Sequence changes in a nanobody against a Rhizobiaceae DUF2188 domain-containing protein

Target, the DUF2188 domain-containing protein (possibly one domain of it): MDLYVMPWKPDDDVYGEAAGLACDDRVLDLVVTHGDGTFYWEVVDGCDSIACGTATSAAEARRAAETAGRRAFIRAA

Starting nanobody, numbered sequentially along the chain: QLQLVESGGGLVQAGGSMRLSCAASRNFGISKMGWHRQAPGKQRELVAKIFRENTDYADSVKGRFTISRDNTKNTVYLQMNSLKVEDTAVYYCAAYSILFRRTYWGQGTQVTVSS

Folding the sequences together gives this model.
């Protein structure tokens, strides 16, 4: 299982930043939304949110999204 | 707070086209948006969803309807082509938030397709 995190980039659609987590021929979207003093993270499969949470910094939110995304791939195997 | 305002509905002949717009007030992360519709006497049903470049459609509208988003205006669109009388309904814009366990709805716009 080769997991690859695509670079985090600013993304206007999510009001923050997004990245991809790729494994074989599947890609999960990783999202961090910059809220008012809170950072919201999501793992999205197509149009479906499959994990989410909050964090106190963008870096923490990015790591949380990556961790949850990896867990989702492991669970699906 | 988040407000969704639909526009573009009205009367159209079967076979015709119409474009609905939904403007979202500037707010916190509403990364997922969609369109639902409710015909008289029926339950509200999903028509289309969009998240970034990903889209999903109800089978009844695939190939005829296209959802799109203007990143610069917080606006989502529904292009409806090859309209049928059975597409007659009130169309509702939706913004989905799993974090707040809530769907935000617009007030709806009537689409009437005459034969």
């Amino acid at each position: 299982m080769d997991l690859y995190v695509m670079p985090w980039k600013p993304d206007d659609d999510v009001y923050g930043e997004a990245a991809g987590l790729a494994c074989d021929d599947r890609v999960l979207d990783l999202v961090v939304t910059h809220g008012d003093g809170t950072f919201y993270w999501e793992v999205v499969d197509g149009c479906d949110s499959i994990a989410c949470g909050t964090a106190t910094s963008a870096a923490e939110a990015r790591r949380a999204a990556e961790t949850a995304g990896r867990r989702a791939f492991i669970r699906a195997a | 707070q988040l407000q969704l305002v639909e526009s573009g509905g009205g009367l159209v002949q079967a076979g015709g086209s119409m474009r609905l717009s939904c403007a979202a007030s500037r707010n916190f992360g509403i990364s997922k948006m969609g369109w639902h519709r409710q015909a008289p006497g029926k339950q509200r049903e999903l028509v289309a969803k969009i998240f970034r470049e990903n889209t999903d459609y109800a089978d009844s509208v695939k190939g005829r309807f296209t959802i799109s988003r203007d990143n610069t205006k917080n606006t989502v669109y529904l292009q409806m082509n090859s309209l049928k009388v059975e597409d007659t309904a009130v169309y509702y814009c939706a913004a989905y938030s799993i974090l707040f366990r809530r769907t935000y709805w617009g007030q709806g716009t009537q689409v009437t397709v005459s034969s």

All structures and binding effects below were predicted by computation rather than measured.

Trial 1. G29I in CDR1 was combined with F51L in CDR2. G29 had grazed target T33, while F51 lay against target D29, V31, V44 and C47. The variant was predicted to bind worse than its parent, the starting nanobody. It could not be placed reliably on the target, so the cause remained open.

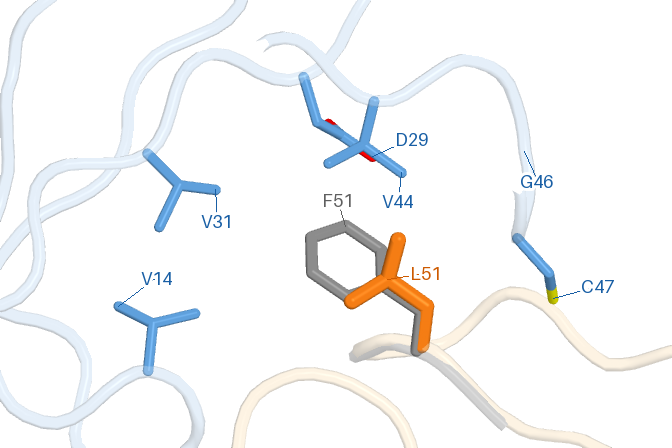
F51L overlaid on the parent's pose, with the old side chain gray, the new one orange and target residues, including V31, V44 and C47, blue. Each close-up shows one of several predicted models, with close polar atoms joined by dashes; some don't hold up in repeat predictions, and the text doesn't count them.

Trial 2. S31Y and F51V replaced a CDR1 serine that touched target V14 and hydrogen-bonded to target E42, along with the same CDR2 ring. The computed effect on affinity was detrimental. No dependable pose emerged; tyrosine may have crowded the serine's site, or valine may have underfilled the ring's.

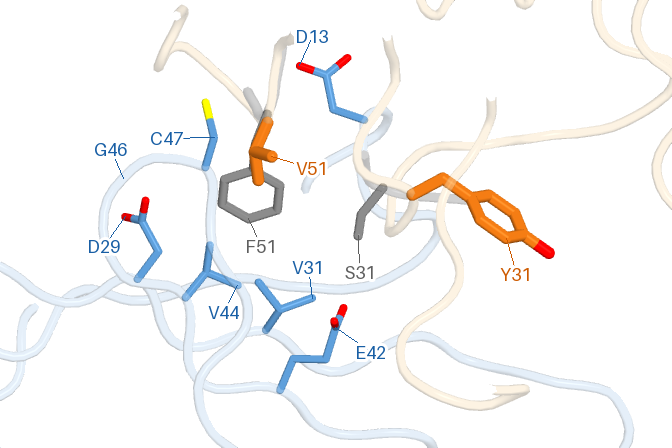
F51V and S31Y on the parent's pose, near target V31, E42 and V44.

Trial 3. I98L altered a CDR3 residue that rested on target S49 and C52. The modelled grip neither tightened nor loosened appreciably, and the parent was kept. In a shifted pose, leucine met target Y40 and E42 while binder S31 lost its hydrogen bond, suggesting that gains and losses cancelled.

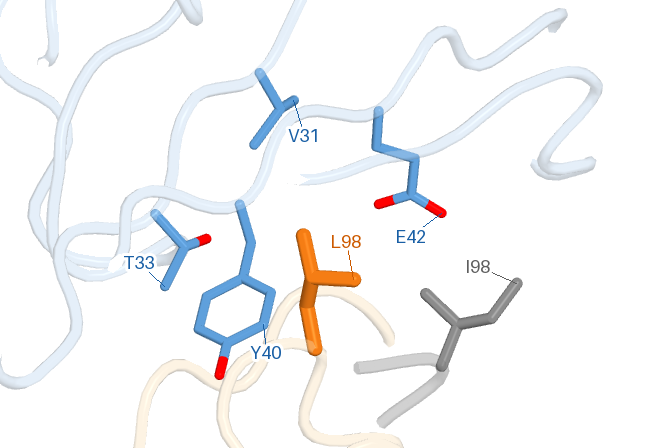
I98L in the variant's pose, near target T33, Y40 and E42.

Trial 4. S31R, F51H and L99V changed one residue in each CDR. S31 and F51 had the contacts described above, and L99 lay on target Y40, C52, G53 and T54. The prediction classed the variant as affinity-lowering. No reliable pose was found, although reduced hydrophobic packing at 51 or 99 was a plausible cause.

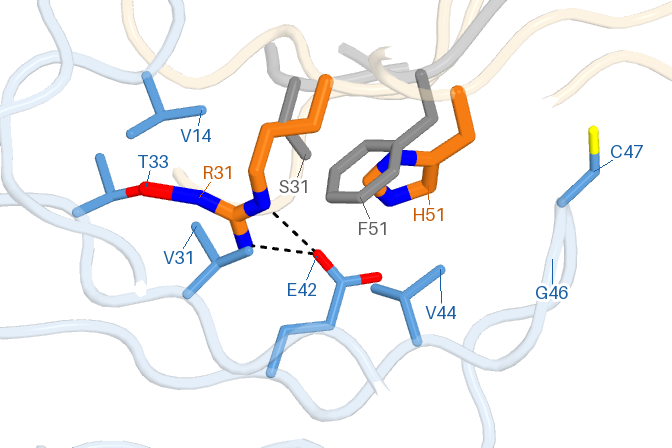
F51H and S31R near target V31, E42 and V44.

Trial 5. N27D and F28W changed neighbors in CDR1. N27 had brushed target Y15, and F28 had no persistent contact. Modelled binding moved upward, and the variant became the parent. The pose shifted, with D27 packing against and hydrogen-bonding to target Y15 as binder N74 let go of it. A carboxylate suits a tyrosine hydroxyl, but an indirect contribution from W28, which made no stable contact, could not be excluded.

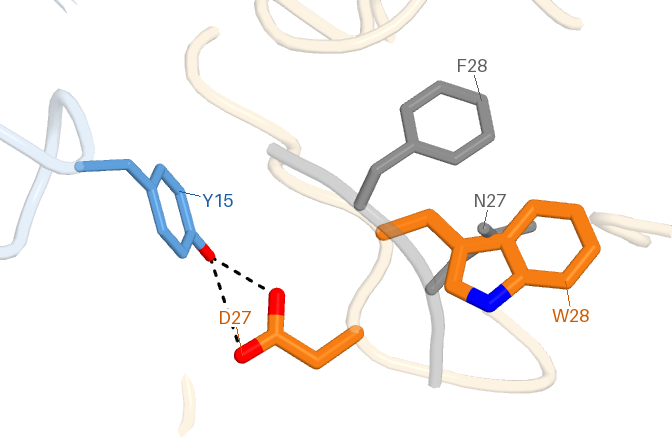
N27D and F28W in the variant's pose, with target Y15.

Trial 6. F51Y was paired with I98L. In this parent, F51 touched target V14, V44 and C47, and I98 touched target T33. The variant was predicted to bind far worse and had no trustworthy pose. Since I98L alone had been neutral earlier, suspicion fell on the hydroxyl added beside a largely nonpolar patch.

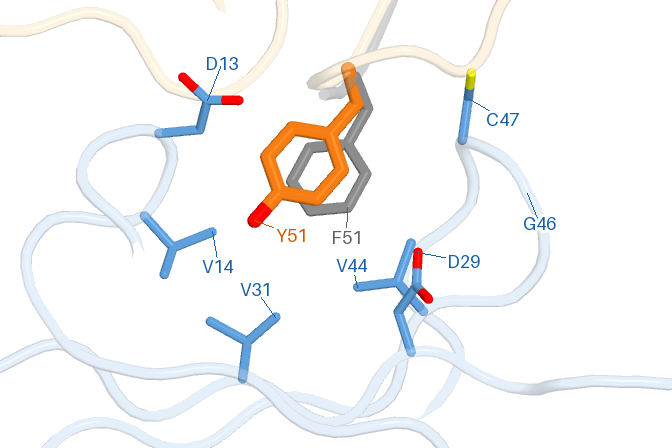
F51Y on the parent's pose, near target V14, V44 and C47.

Trial 7. Y96F and R102E altered CDR3 residues that had no lasting contact with the target. The expected effect on affinity was beneficial, and both were carried forward. Neither new residue engaged the target steadily, so contacts did not explain the gain.

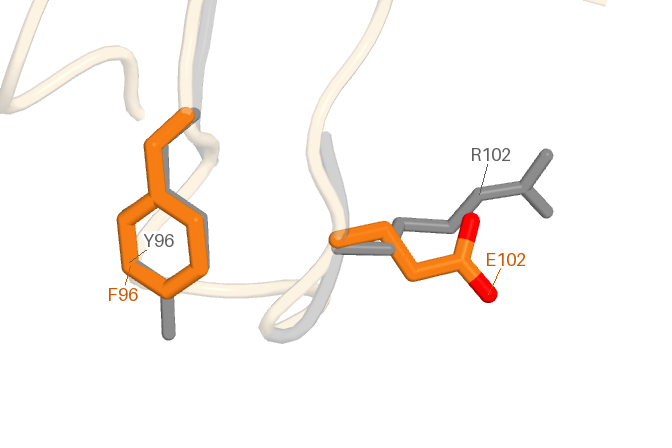
Y96F and R102E, with no target residue close enough to draw.

Trial 8. N54R in CDR2 accompanied I98L. N54 had hydrogen-bonded to target D29 and the backbone of target G46, while I98 lay against target Y15 and T33. The predicted grip loosened. R54 formed a salt bridge with target D29 but lacked the backbone bond, and L98 kept only target T33. The compact asparagine may have fitted better than a long, charged side chain.

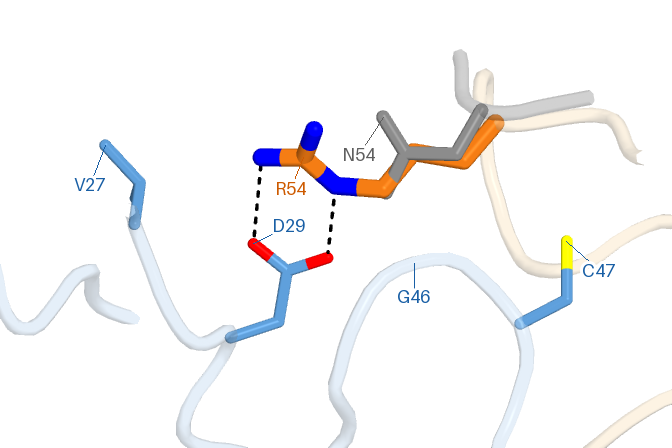
N54R near target D29, G46 and C47.

Trial 9. K49Y, R52N and N54H all fell in CDR2. K49 had formed a salt bridge with target D48, R52 with target D11 and D29, and N54 made the hydrogen bonds just described. The variant was computed to be strongly affinity-lowering. No pose was convincing, possibly because the target's aspartates had lost their positive partners.

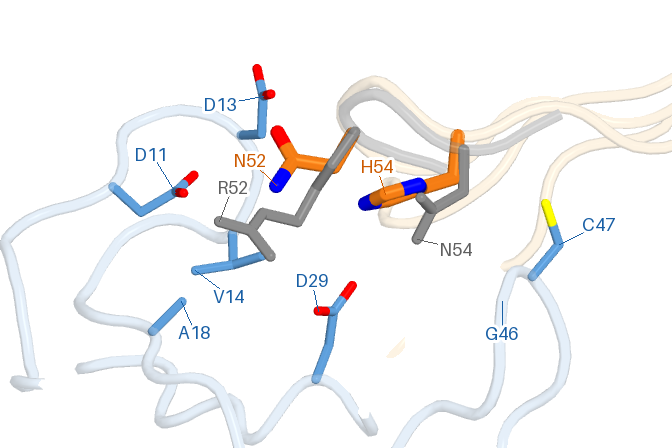
R52N and N54H on the parent's pose, near target D11, D29 and G46.

Trial 10. K32D in CDR1 was combined with I98L and F100D in CDR3. K32 had formed a salt bridge with target E42, I98 touched target Y15 and T33, and F100 had no stable partner. Modelled binding moved upward, and all three changes entered the parent. D32 only skimmed target C47 and S49, D100 stayed free, and L98 settled on target Y40, E42 and C52. The pose shifted, bringing binder W28 onto target G35, D36 and Y40. This packing may have outweighed the lost salt bridge.

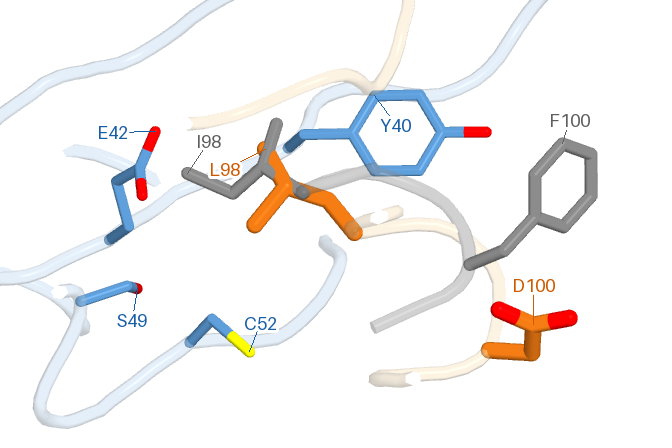
I98L and F100D in the variant's pose, with target Y40, E42 and C52.

Trial 11. W28I came with the reversions D32K and D100F. W28 had covered target G35, D36 and Y40, whereas the two aspartates made little or no contact. The variant was predicted to bind far worse. In a shifted pose, K32 regained its bridge to target E42, but I28 held no steady contact. The bridge apparently could not make up for the other losses.

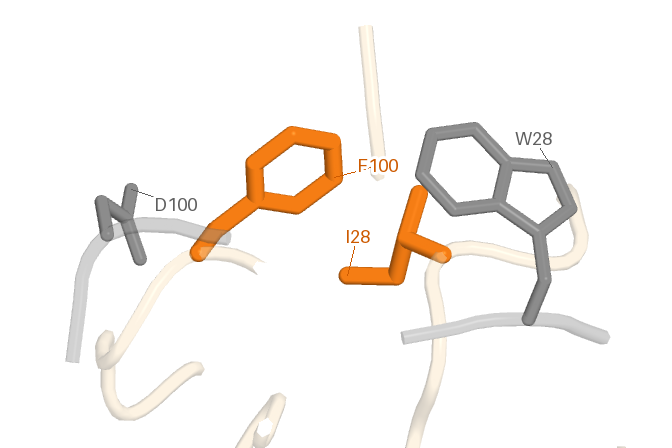
W28I and D100F in the variant's pose, with no target residue close enough to draw.

Trial 12. D27N, W28I and D32R altered CDR1, where D27 now lacked a stable contact and the other two sat as before. The computed effect on affinity was strongly detrimental. N27 hydrogen-bonded to target Y15, I28 leaned on that tyrosine, and R32 made only glancing contacts. As in trial 11, either losing the tryptophan or placing a positive charge at 32 could have been responsible.

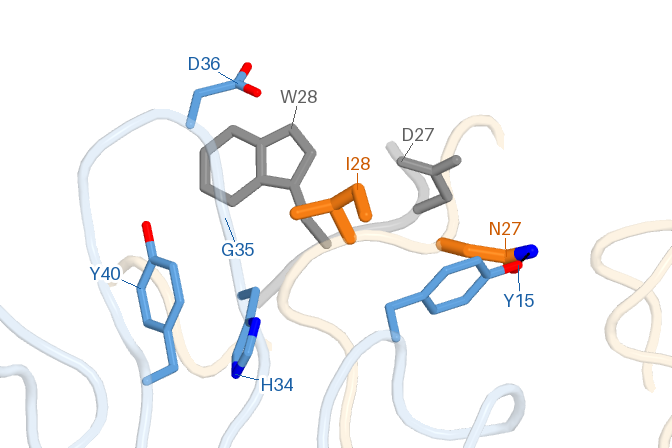
W28I and D27N near target Y15, G35, D36 and Y40.

Trial 13. F96W enlarged a CDR3 ring that had come to rest on target S49. The modelled grip was essentially unchanged, and the parent was retained. W96 only brushed target E42, S49 and C52, so the extra bulk seemed to add no useful packing.

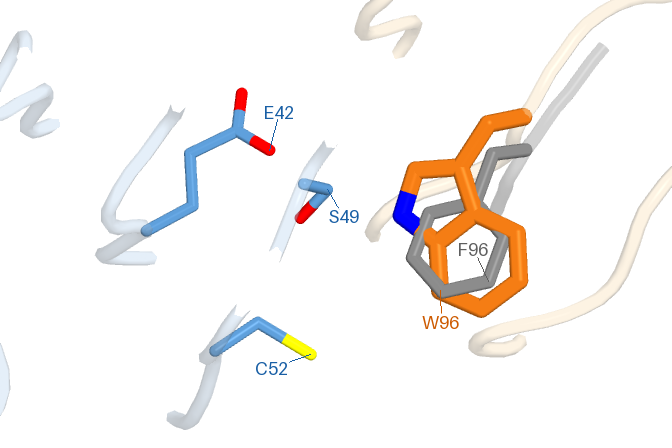
F96W near target E42, S49 and C52.

Trial 14. R52Y replaced the arginine that bridged to target D11 and D29 and lay against target D13 and V14. The prediction marked it as strongly affinity-lowering. No reliable pose remained, consistent with a need for positive charge among these aspartates, though the ring's shape may also have mattered.

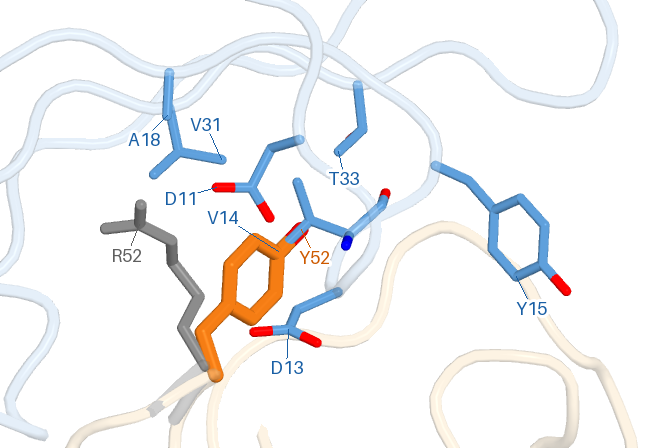
R52Y on the parent's pose, near target D11, D13 and V14.

Trial 15. S31T in CDR1 was paired with I50L in CDR2. S31 had hydrogen-bonded to target E42, and I50 grazed target C47. Modelled binding moved sharply downward. Both contacts survived and so did not explain the drop. Subtle repositioning may have contributed, as binder D32 approached the like-charged target E42 and binder W28 left target D36.

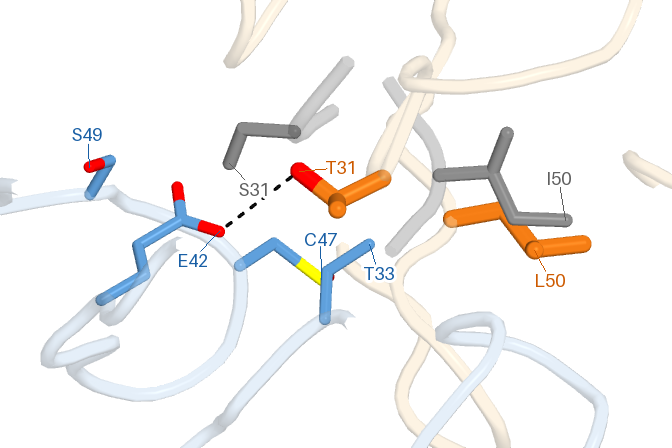
S31T and I50L near target T33, E42 and C47.

Trial 16. R52K exchanged the arginine paired with target D11 and D29 for another basic residue. The variant was predicted to bind better and became the parent. K52 kept the bridge to target D11 and the packing on target V14, but not the bridge to D29. Binder D27 and W28 engaged target Y15, and binder E53 no longer sat near target D13. The slimmer lysine may have preserved the needed charge while letting the loops settle.

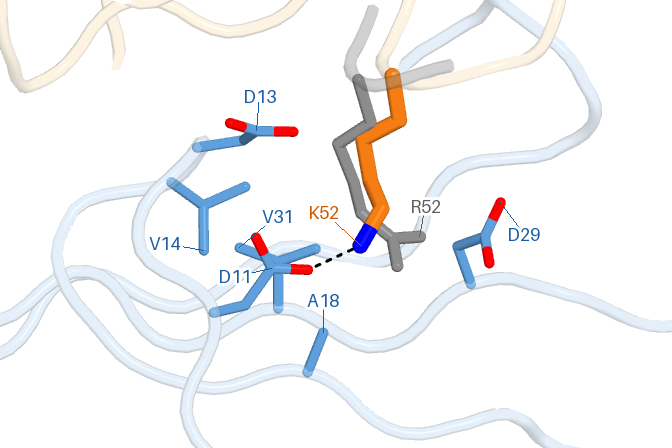
R52K near target D11, V14 and D29.

Trial 17. F51M and D56Y were both in CDR2, where F51 covered target D29, V31, V44 and C47, and D56 lightly touched that cysteine. The expected effect on affinity was strongly detrimental. The variant could not be positioned with confidence; flexible methionine may have been a poor substitute for a flat ring, although D56Y was not tested alone.

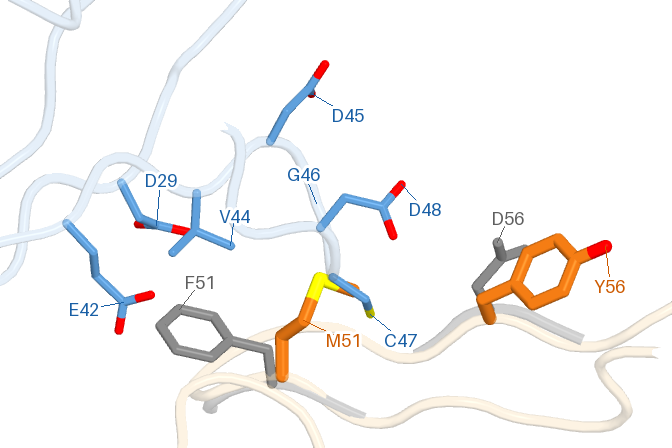
F51M and D56Y on the parent's pose, near target V44, C47 and D48.

Trial 18. L98H and R101H put histidines into CDR3. L98 had rested on target Y40 and E42, and R101 on target C52. The predicted grip loosened greatly. In a shifted pose, H98 touched target T33 and hydrogen-bonded to target E42, while H101 met target Y40. Binder W28 lost target G35 and D36, which perhaps cost more than the new contacts supplied.

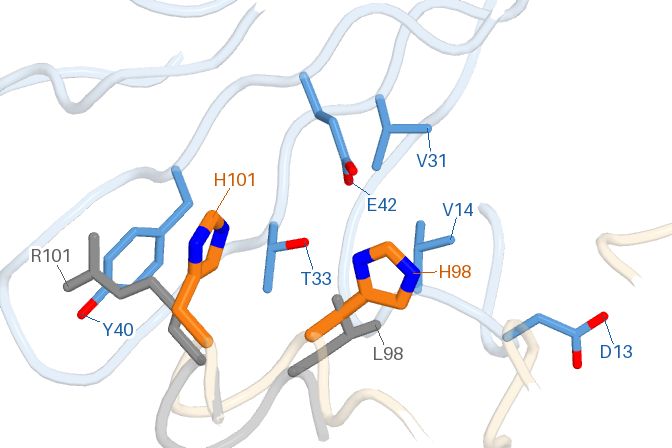
L98H and R101H in the variant's pose, near target T33, Y40 and E42.

Trial 19. G29T and F51Y replaced the glycine skimming target T33 and the ring on target D29, V31, V44 and C47. The variant was computed to be strongly affinity-lowering. T29 found no stable partner. Y51 hydrogen-bonded to target E42 but left target D29 and V31, and binder N54 lost its bond to D29. The hydroxyl may have drawn the ring out of place, or losing glycine may have strained CDR1.

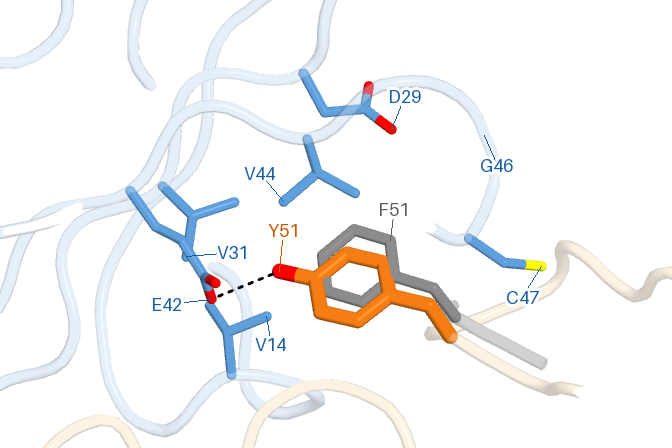
F51Y near target D29, V31, E42 and V44.

The best design came from trial 16 and was predicted to bind far better than the start, with a confidently modelled interface. It carried N27D, F28W, K32D, R52K, Y96F, I98L, F100D and R102E.

Final nanobody: QLQLVESGGGLVQAGGSMRLSCAASRDWGISDMGWHRQAPGKQRELVAKIFKENTDYADSVKGRFTISRDNTKNTVYLQMNSLKVEDTAVYYCAAFSLLDRETYWGQGTQVTVSS

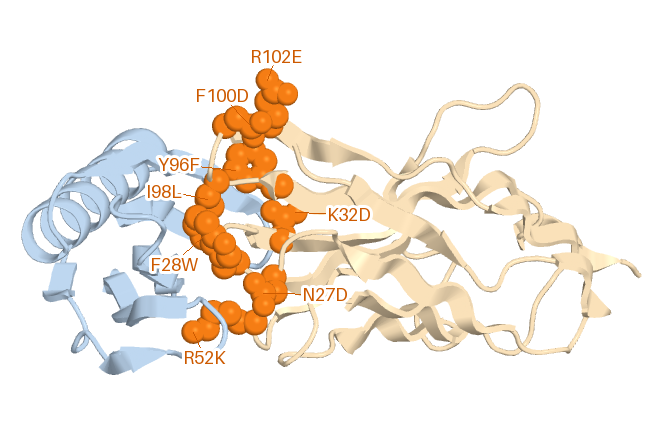
The final complex, with the target pale blue, the binder pale orange and the side chains that differ from the start as orange spheres.

The predictions favored a CDR2 with a hydrophobic center and polar edges: phenylalanine at 51 on target V31, V44 and C47, lysines at 49 and 52 facing target D48 and D11, and asparagine at 54 bonding to target D29 and G46. Position 52 gave the clearest evidence, since single changes placed lysine above arginine and tyrosine far below it. Every variant lacking F51 fared worse, although each also carried another change.

In CDR1, the favored combination had aspartate at 27 bonding to target Y15, tryptophan at 28 spanning target Y15, G35, D36 and Y40, and a small serine at 31 bonding to target E42. CDR3 supplied nonpolar packing, with F96 on target S49 and C52, and L98 and L99 on target Y40. The predictions argued against combinations that shrank residue 28, enlarged 29, 31 or 54, or made 98 polar. New salt bridges or hydrogen bonds to target E42 did not rescue variants that gave up aromatic packing.